# Changing an antibody's contacts with Arthrobacter HPr

The surface this antibody Fv covered on the phosphocarrier protein HPr from Arthrobacter spanned two helices and the loop that ends the protein, mixing hydrophobic side chains with polar and charged ones.

Target sequence: MYTRKATIAASVGLHARPAAVFVRAVNKTGLPITLAKAGLAPVDGRSLLEVMSADFACGCEVEIAVAAGSHDDSHVRRAIDQLAQLLLTDLTDPA

Starting design: VH: QVQLVETGGGLVQPGGSLRLSCEASEITISDYQMTWVRQAPGKGLEWVSLIGTGGQTFLSDSLKGRFTVSRDNSKNTMNLEMNSLRAGDTAVYYCARIMRTLFFAMDVWGQGTTVTVSS VL: AIQLTQSPSSLSASVGDRVTITCQATHDVFFGLNWYQQKPGKAPKLLIYDSDKLQTGVPSRFSGSGFGTTFTFTISSLQPEDIATYFCHQGLPNSSIFGPGTKVEIK

Co-folded model of the target and the binder:
């Protein structure tokens, strides 16, 4: 199963607009993306409520993966890699 | 209307240094991700660098170690420091604003400043 | 890293013709592909973002479509002012890339 770690760059963490921006990106992949803190159960990256409730603070390391662990193909890997790149930014969009 | 104006272009010898500035009007530059894109004479567009709203910076792999992007919020400017210049760095340098969406589209462009690296 | 190609590299068409340009990516583009127009001696101008969204102020004869690795850009009825080079672009914070461009001319 392919996973990738990324450090949250958004100053407020994955809350409010940064969370909404990231969840929209996850949903554009069409994949069952999960997010996890080390040692904790994954949350559904497609769910704004779950993402915000998990409290991914700025500087937090998050593990990005796909829930159905049979997808190690290049398509899944590239989706995860592109999502990890978005976490390097403040994830801003117009209201 | 929103405008971006690049300055600092000119003729420079190989190995030299140059500092480009991009001044924004009618927006606060730190509210947007900002980017530099260059175009060599008769060639296509080449991404150079991006600075994020939080001040995080990204550079094209081929330019790391020679170029540095920065922002001066008090002057409402983005800057590109270019060192160890080569003939291959000759281009028109554009600054552009990244649209506040996921798609990193460049919705406002300056008119460009020309850098010529020649003996 | 993603590479973009465009076809054709140049074309010549008559006023009123439908023009289609294709952008091919070596890998899936999950976050929309963008299209720019550059007229001679001018800065690029954003026309289409996220594959198919028309930028404000852009005439409706311009459109885009596509997903995955294949994207198309269409001018439904070519006008004289559309003489330009058109670029596709895939933007990511750390790996932004442009296609090589397609030059459009009037016969």
């Amino acid at each position: 199963m392919y996973t990738r770690k990324a450090t949250i760059a958004a100053s407020v963490g994955l809350h409010a607009r940064p969370a909404a921006v990231f969840v929209r990106a996850v949903n554009k992949t069409g994949l069952p993306i999960t997010l996890a803190k080390a040692g904790l159960a994954p949350v559904d990256g497609r769910s704004l409520l779950e993402v915000m409730s998990a409290d991914f603070a700025c500087g937090c390391e998050v593990e990005i993966a796909v829930a159905a662990g049979s997808h190690d193909d290049s398509h899944v890997r590239r989706a995860i890699d592109q999502l990890a790149q978005l976490l390097l930014t403040d994830l801003t969009d117009p209201a | 209307q929103v405008q971006l104006v690049e300055t600092g272009g000119g003729l420079v010898q190989p190995g030299g240094s140059l500092r480009l500035s991009c001044e924004a009007s009618e927006i606060t530059i730190s509210d947007y991700q900002m980017t530099w894109v260059r175009q060599a004479p008769g060639k296509g567009l080449e991404w150079v660098s991006l600075i994020g709203t939080g001040g995080q910076t990204f550079l094209s792999d081929s330019l790391k170690g020679r170029f540095t992007v920065s922002r001066d919020n008090s002057k409402n400017t983005m800057n590109l420091e270019m060192n160890s210049l080569r003939a291959g760095d000759t281009a028109v340098y554009y600054c552009a604003r990244i649209m506040r969406t996921l798609f990193f589209a460049m919705d406002v462009w300056g008119q460009g400043t020309t850098v010529t690296v020649s003996s | 890293a993603i590479q973009l190609t465009q076809s054709p590299s140049s074309l010549s068409a008559s006023v009123g013709d439908r023009v289609t340009i294709t952008c091919q990516a070596t890998h899936d583009v999950f976050f929309g592909l963008n299209w720019y127009q550059q007229k001679p001696g001018k800065a690029p101008k954003l026309l289409i973002y996220d594959s198919d969204k028309l930028q404000t102020g852009v005439p409706s004869r311009f459109s885009g479509s596509g997903f995955g690795t294949t994207f198309t850009f269409t001018i439904s009825s070519l006008q004289p002012e559309d003489i330009a080079t058109y670029f596709c672009h895939q933007g990511l914070p750390n790996s932004s890339i442009f296609g090589p461009g397609t030059k459009v001319e009037i016969k």

The light chain lay mostly over the helices, around the target's Lys28, Gln82 and Leu86, while the heavy chain reached along the tail to Pro94. Numbering is sequential along each chain, not by an antibody scheme. Antibody residues are marked heavy or light, and unmarked residues belong to HPr.

All structures and shifts in binding were computed, and none was checked by experiment. In each round, a script made changes to the parent sequence, the best design up to that point.

## Round 1: light Phe30Tyr

Light Phe30Tyr, in CDR-L1, made the antibody less likely to bind, by the model. The original ring nestled among Thr29, His75, Arg78, Ala79 and Gln82. Tyrosine adds only a hydroxyl, which may have lacked room or a hydrogen-bond partner, although the variant's placement was too uncertain to tell. The parent sequence stayed.

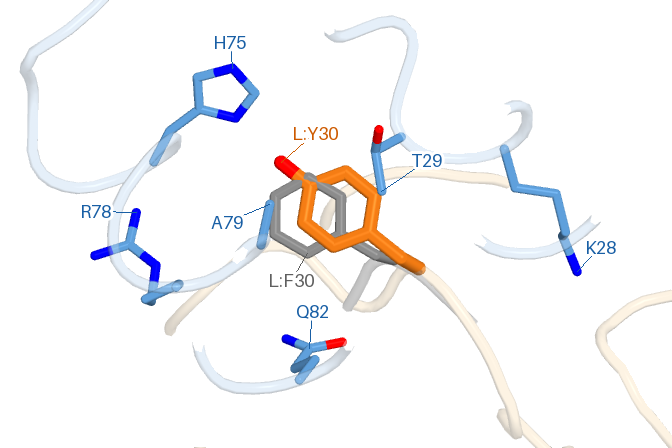
Light Phe30Tyr near the target's Thr29, His75, Ala79 and Gln82, with the old side chain gray, the new one orange and target residues blue. Throughout, dashed lines are the polar contacts of just the one model drawn; the description keeps to bonds found in a majority of the models.

## Round 2: light Phe31Gln

With light Phe31Gln, predicted binding became much less likely, and the change was dropped. This CDR-L1 phenylalanine had covered Ala25, Gln82, Leu83 and Leu86. No reliable structure emerged, but a flexible, polar amide is probably a poor substitute for a ring on such a greasy patch.

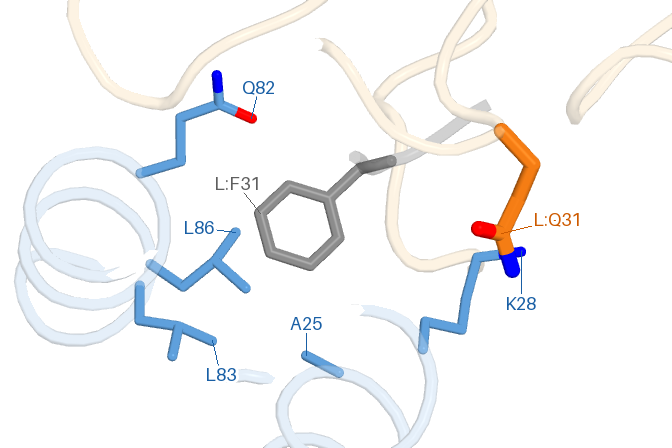
Light Phe31Gln, laid onto the earlier design's pose, near the target's Ala25, Gln82, Leu83 and Leu86.

## Round 3: heavy Gly54Asp and light Leu92Tyr

Heavy Gly54Asp and light Leu92Tyr together left the design far less likely to bind in the model. The CDR-H2 glycine's backbone had hydrogen-bonded to Asp90, and the CDR-L3 leucine had rested against Gln82 and Gln85. Repulsion between aspartates or crowding by tyrosine could be responsible, but the variant could not be placed confidently. Neither change was kept.

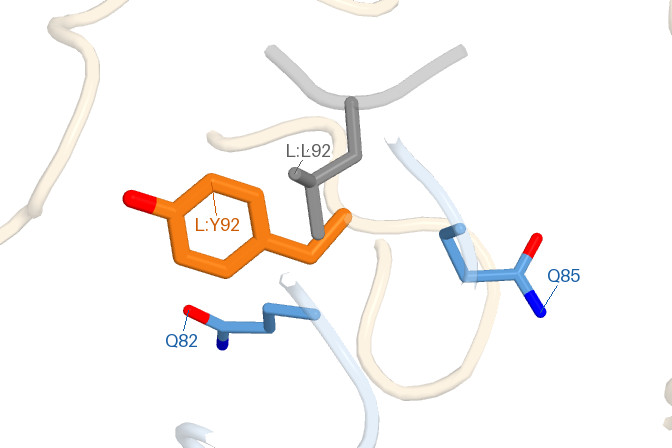
Light Leu92Tyr beside the target's Gln82 and Gln85.

## Round 4: light Asp50Tyr

The model rated light Asp50Tyr less likely to bind, so it was set aside. The CDR-L2 aspartate had formed a salt bridge with Lys28. The new geometry was uncertain, but a neutral tyrosine cannot supply that charge pairing, which plausibly explains the loss.

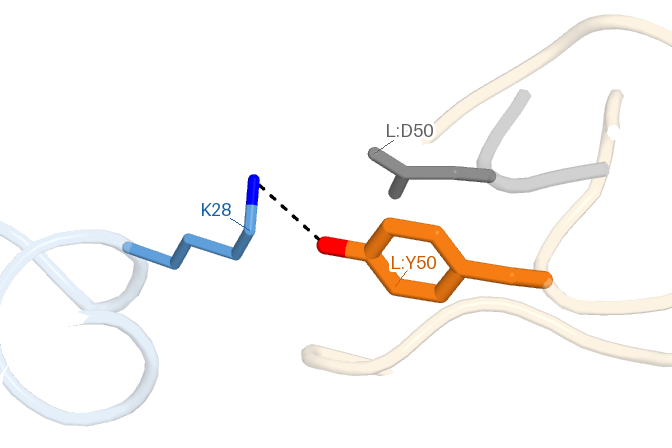
Light Asp50Tyr beside the target's Lys28.

## Round 5: heavy Thr101Gly

Heavy Thr101Gly, in CDR-H3, made the antibody more likely to bind, by the model. Threonine had only grazed Thr92, Asp93 and Pro94, whereas glycine's backbone formed hydrogen bonds with Thr92, including to its main chain. Heavy Arg100 gained contact with Thr92 and a hydrogen bond to the Asp93 backbone, and heavy Thr53 settled against Asp90.

Removing a branched side chain probably let the loop approach the tail more closely. This became the parent sequence.

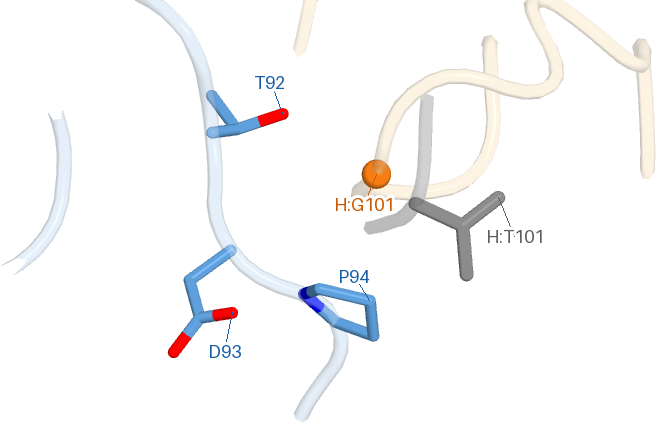
Heavy Thr101Gly near the target's Thr92, Asp93 and Pro94.

## Round 6: heavy Phe104Glu and light Leu92Ile

Combining heavy Phe104Glu with light Leu92Ile gave a design predicted to be much less likely to bind. The CDR-H3 ring had leaned on Leu86, where a charge would be costly to bury. Isoleucine, branching nearer the backbone than leucine, might also fit differently against Gln82 and Gln85. With two changes and no trustworthy pose, the cause stayed open, and both were discarded.

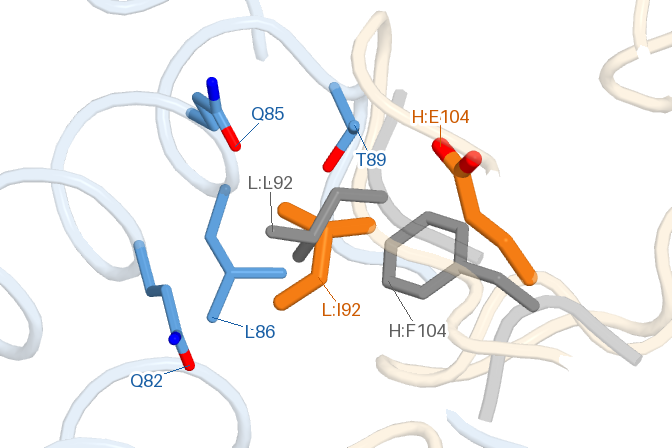
Light Leu92Ile and heavy Phe104Glu with the target's Gln82, Gln85, Leu86 and Thr89.

## Round 7: heavy Phe58Asp and light Asp28Leu

Heavy Phe58Asp with light Asp28Leu was far less likely to bind, according to the model. In CDR-H2, the ring's contact with Leu88 gave way to an aspartate with no consistent partner, and heavy Gly54 lost its bond to Asp90. In CDR-L1, leucine kept the backbone bond to Gln82 but merely touched His75, which aspartate had hydrogen-bonded. Either mismatch could have mattered, and the parent sequence stood.

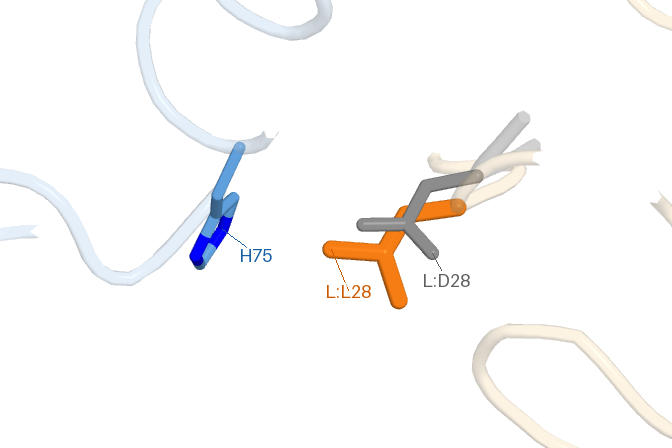
Light Asp28Leu beside the target's His75.

## Round 8: heavy Arg100Asp

After heavy Arg100Asp, binding was computed to be much less likely. Arginine had lain along Thr92 and hydrogen-bonded to the Asp93 backbone. The variant had no dependable pose, but a short, negative side chain would probably lose that reach and be repelled by the acidic tail. It went no further.

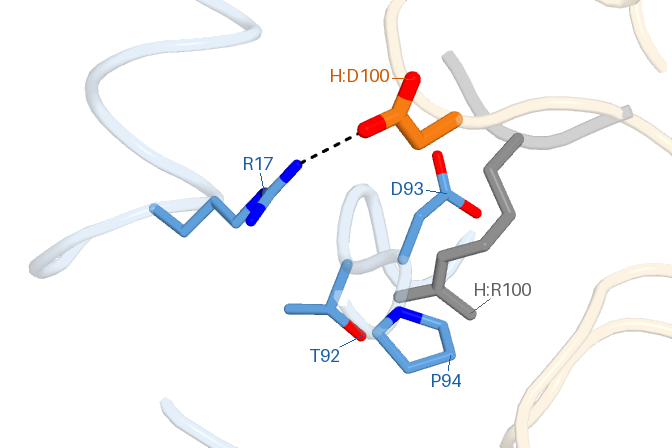
Heavy Arg100Asp with the target's Arg17, Thr92, Asp93 and Pro94.

## Round 9: heavy Arg100His and Gly101Asn

The pairing of heavy Arg100His and heavy Gly101Asn was more likely to bind, by the model. Histidine gave up arginine's side-chain contacts but bonded to Asp93 through its backbone. Where glycine had offered only backbone bonds to Thr92, asparagine touched Leu91 and Thr92, bonded its amide to the Thr92 main chain, and bonded its own backbone to Asp93.

Heavy Tyr32 and heavy Met99 also met Pro94, and heavy Gln33 met Thr89, while CDR-H2 lost contacts with Asp90. The broader hold on the tail may explain the gain, though neither change can be credited alone. Both entered the parent sequence.

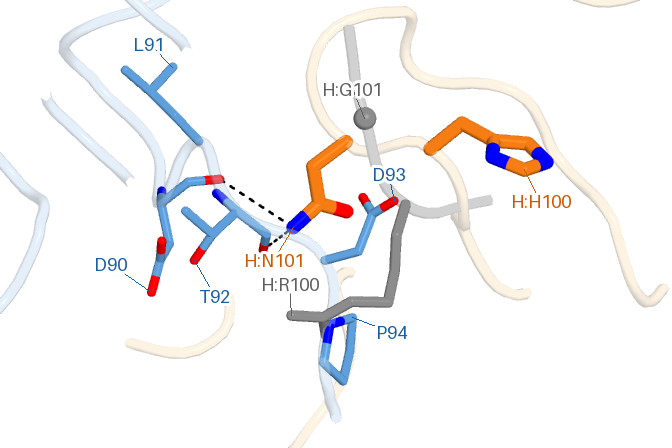
Heavy Gly101Asn and Arg100His along the target's Asp90 to Pro94.

## Round 10: heavy His100Asn and light Asp50Tyr

Heavy His100Asn plus light Asp50Tyr left the antibody far less likely to bind in the prediction, and neither was retained. Asparagine lost histidine's backbone bond to Asp93 and only skimmed the tail, while heavy-chain contacts with Thr89 and Pro94 fell away. Tyrosine touched and hydrogen-bonded Lys28, but the salt bridge was gone. Since it had hurt alone in round 4, it probably contributed here too.

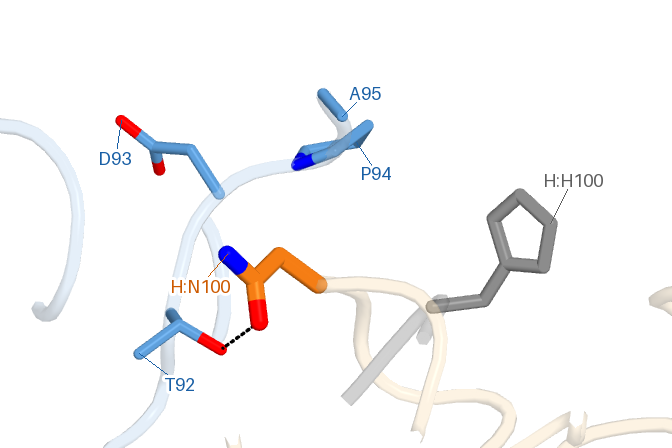
Heavy His100Asn near the target's Thr92 to Ala95.

## Round 11: light Asp28Ser and Asn94Trp

The model judged light Asp28Ser with light Asn94Trp much less likely to bind. Serine kept the backbone bond to Gln82 but lost the bond to His75. In CDR-L3, tryptophan added Leu88 to asparagine's contact with Gln85, yet light Pro93 slipped off Gln85 and heavy Gln33 off Thr89. The lost bond, the added bulk or both could be responsible. The pair was rejected.

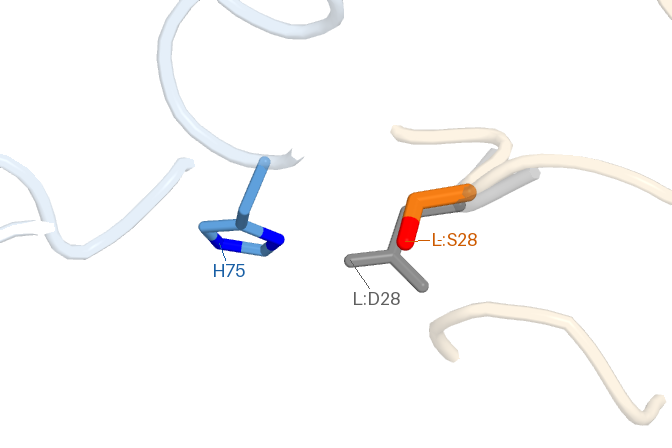
Light Asp28Ser beside the target's His75.

## Round 12: heavy Gln33Ser and Asn101Gly

Heavy Gln33Ser and heavy Asn101Gly produced a variant less likely to bind, by the model, and were not carried forward. The short CDR-H1 serine no longer reached Thr89. Glycine formed a main-chain bond with Thr92 but lost asparagine's contacts with Leu91 and Asp93, and Pro94 lost its heavy-chain partners. New light-chain backbone bonds to Gln85 apparently did not compensate.

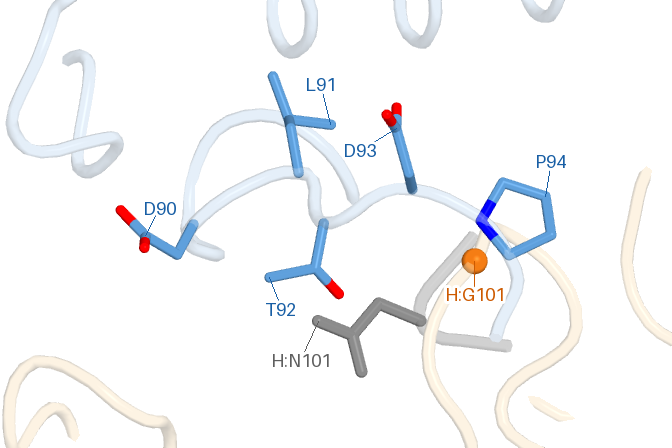
Heavy Asn101Gly along the target's Asp90 to Pro94.

## Round 13: heavy Asp31Asn

Heavy Asp31Asn left the design about as likely to bind as before, in the model's view. Both residues only brushed Pro94 from CDR-H1, so the charge probably mattered little at this edge. The parent sequence kept its aspartate.

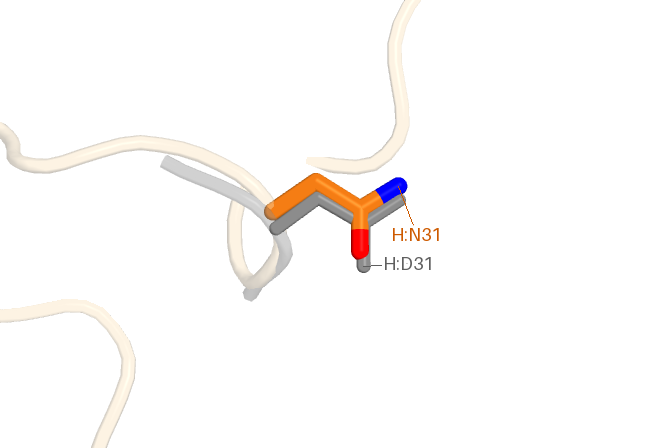
Heavy Asp31Asn, with no target residue close enough to be drawn.

## Round 14: light Phe30Leu

With light Phe30Leu, the antibody was predicted to be less likely to bind, and phenylalanine stayed. Leucine still touched Ala79 and Gln82, but lost the contacts with Thr29 and His75 and the backbone bond to Gln82. Taken with round 1, this suggests a site suited to a full ring without an added hydroxyl.

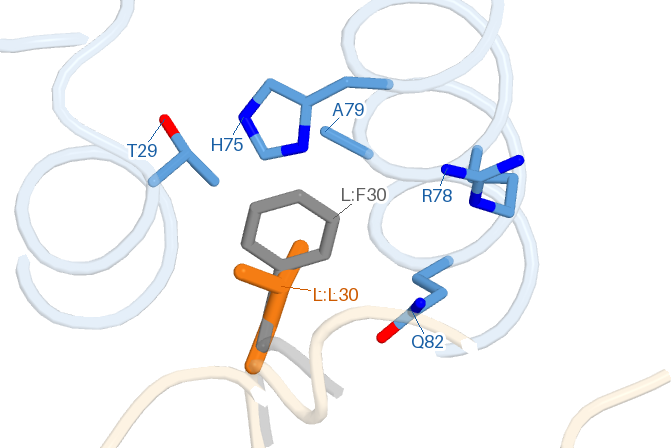
Light Phe30Leu among the target's Thr29, His75, Ala79 and Gln82.

## Round 15: heavy Met99Arg and light Pro93Tyr

Heavy Met99Arg with light Pro93Tyr made binding far less likely, by the model. In CDR-H3, arginine traded methionine's Pro94 contact for a salt bridge with Asp93. In CDR-L3, tyrosine kept proline's contacts with Gln85 and Thr89 and added Leu88.

However, heavy Phe58 lost Leu88 and Thr89, and heavy Gln33 lost Thr89. Tyrosine may have displaced them, but the contacts alone do not clearly explain so large a drop. Both changes were dropped.

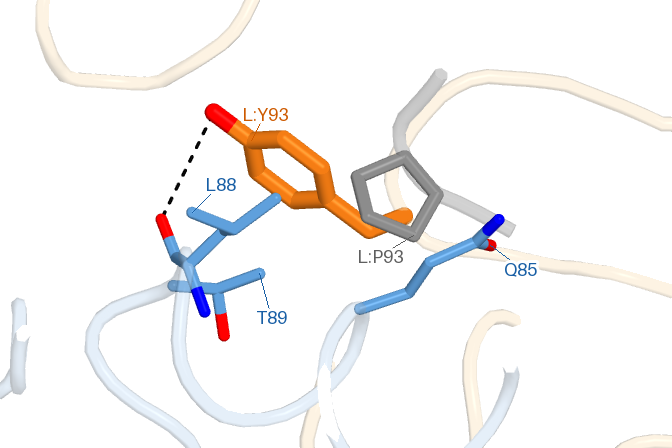
Light Pro93Tyr near the target's Gln85, Leu88 and Thr89.

## Round 16: heavy Asn101Gly and light Asn94Gly

Heavy Asn101Gly and light Asn94Gly gave a design the model found about as likely to bind as the parent sequence, which stayed. The light-chain glycine lost asparagine's Gln85 contact. The heavy-chain glycine exchanged asparagine's wider contacts for backbone bonds to Thr92. Contacts with Pro94 faded, while heavy Gln33 and heavy Thr53 engaged Asp90, suggesting a comparable way to hold the tail.

Because heavy Asn101Gly also appeared in round 12, heavy Gln33Ser may have driven that decline, though it was never tested alone.

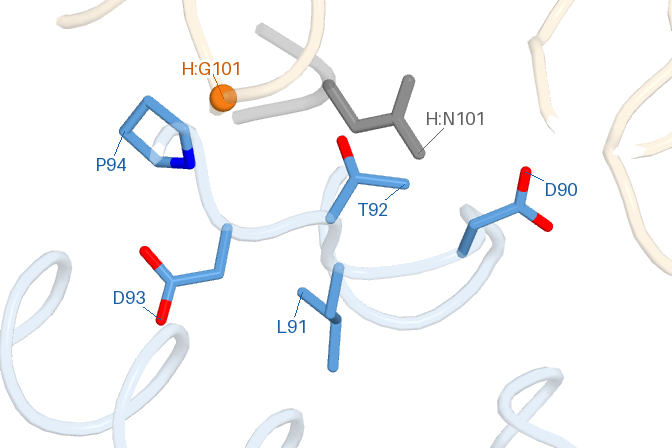
Heavy Asn101Gly with the target's tail from Asp90 to Pro94.

## The best design

The best design came from round 9 and differed from the start by heavy Arg100His and heavy Thr101Asn, the latter reached through glycine. It was predicted to be far more likely to bind than the starting antibody, with moderate confidence in the modelled interface.

Final design: VH: QVQLVETGGGLVQPGGSLRLSCEASEITISDYQMTWVRQAPGKGLEWVSLIGTGGQTFLSDSLKGRFTVSRDNSKNTMNLEMNSLRAGDTAVYYCARIMHNLFFAMDVWGQGTTVTVSS VL: AIQLTQSPSSLSASVGDRVTITCQATHDVFFGLNWYQQKPGKAPKLLIYDSDKLQTGVPSRFSGSGFGTTFTFTISSLQPEDIATYFCHQGLPNSSIFGPGTKVEIK

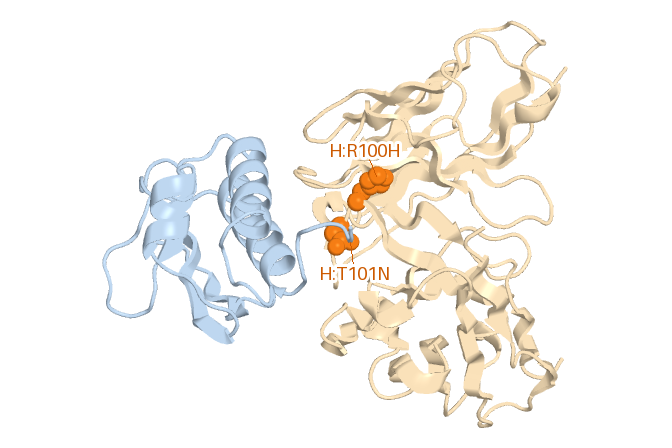
The whole final complex, with the target pale blue, the binder pale orange and side chains that differ from the start as orange spheres.

## What this target wants

On the helices, the predictions favored phenylalanine at light 31 over the Ala25, Leu83 and Leu86 patch, phenylalanine at light 30 beside Ala79, and aspartate at light 50 opposite Lys28. Heavy Phe58 against Leu88, heavy Phe104 against Leu86, heavy Gln33 against Thr89 and light Asp28 bonded to His75 also looked worth keeping, though they were only changed in pairs.

Along the tail, the predictions favored a CDR-H3 that hydrogen-bonded with Thr92 and Asp93, using histidine or arginine at heavy 100 and asparagine or glycine at heavy 101. They disfavored an acid at heavy 100, polar replacements for the contacting phenylalanines, and every pair of changes that put a bulky aromatic into CDR-L3, even when it added a contact.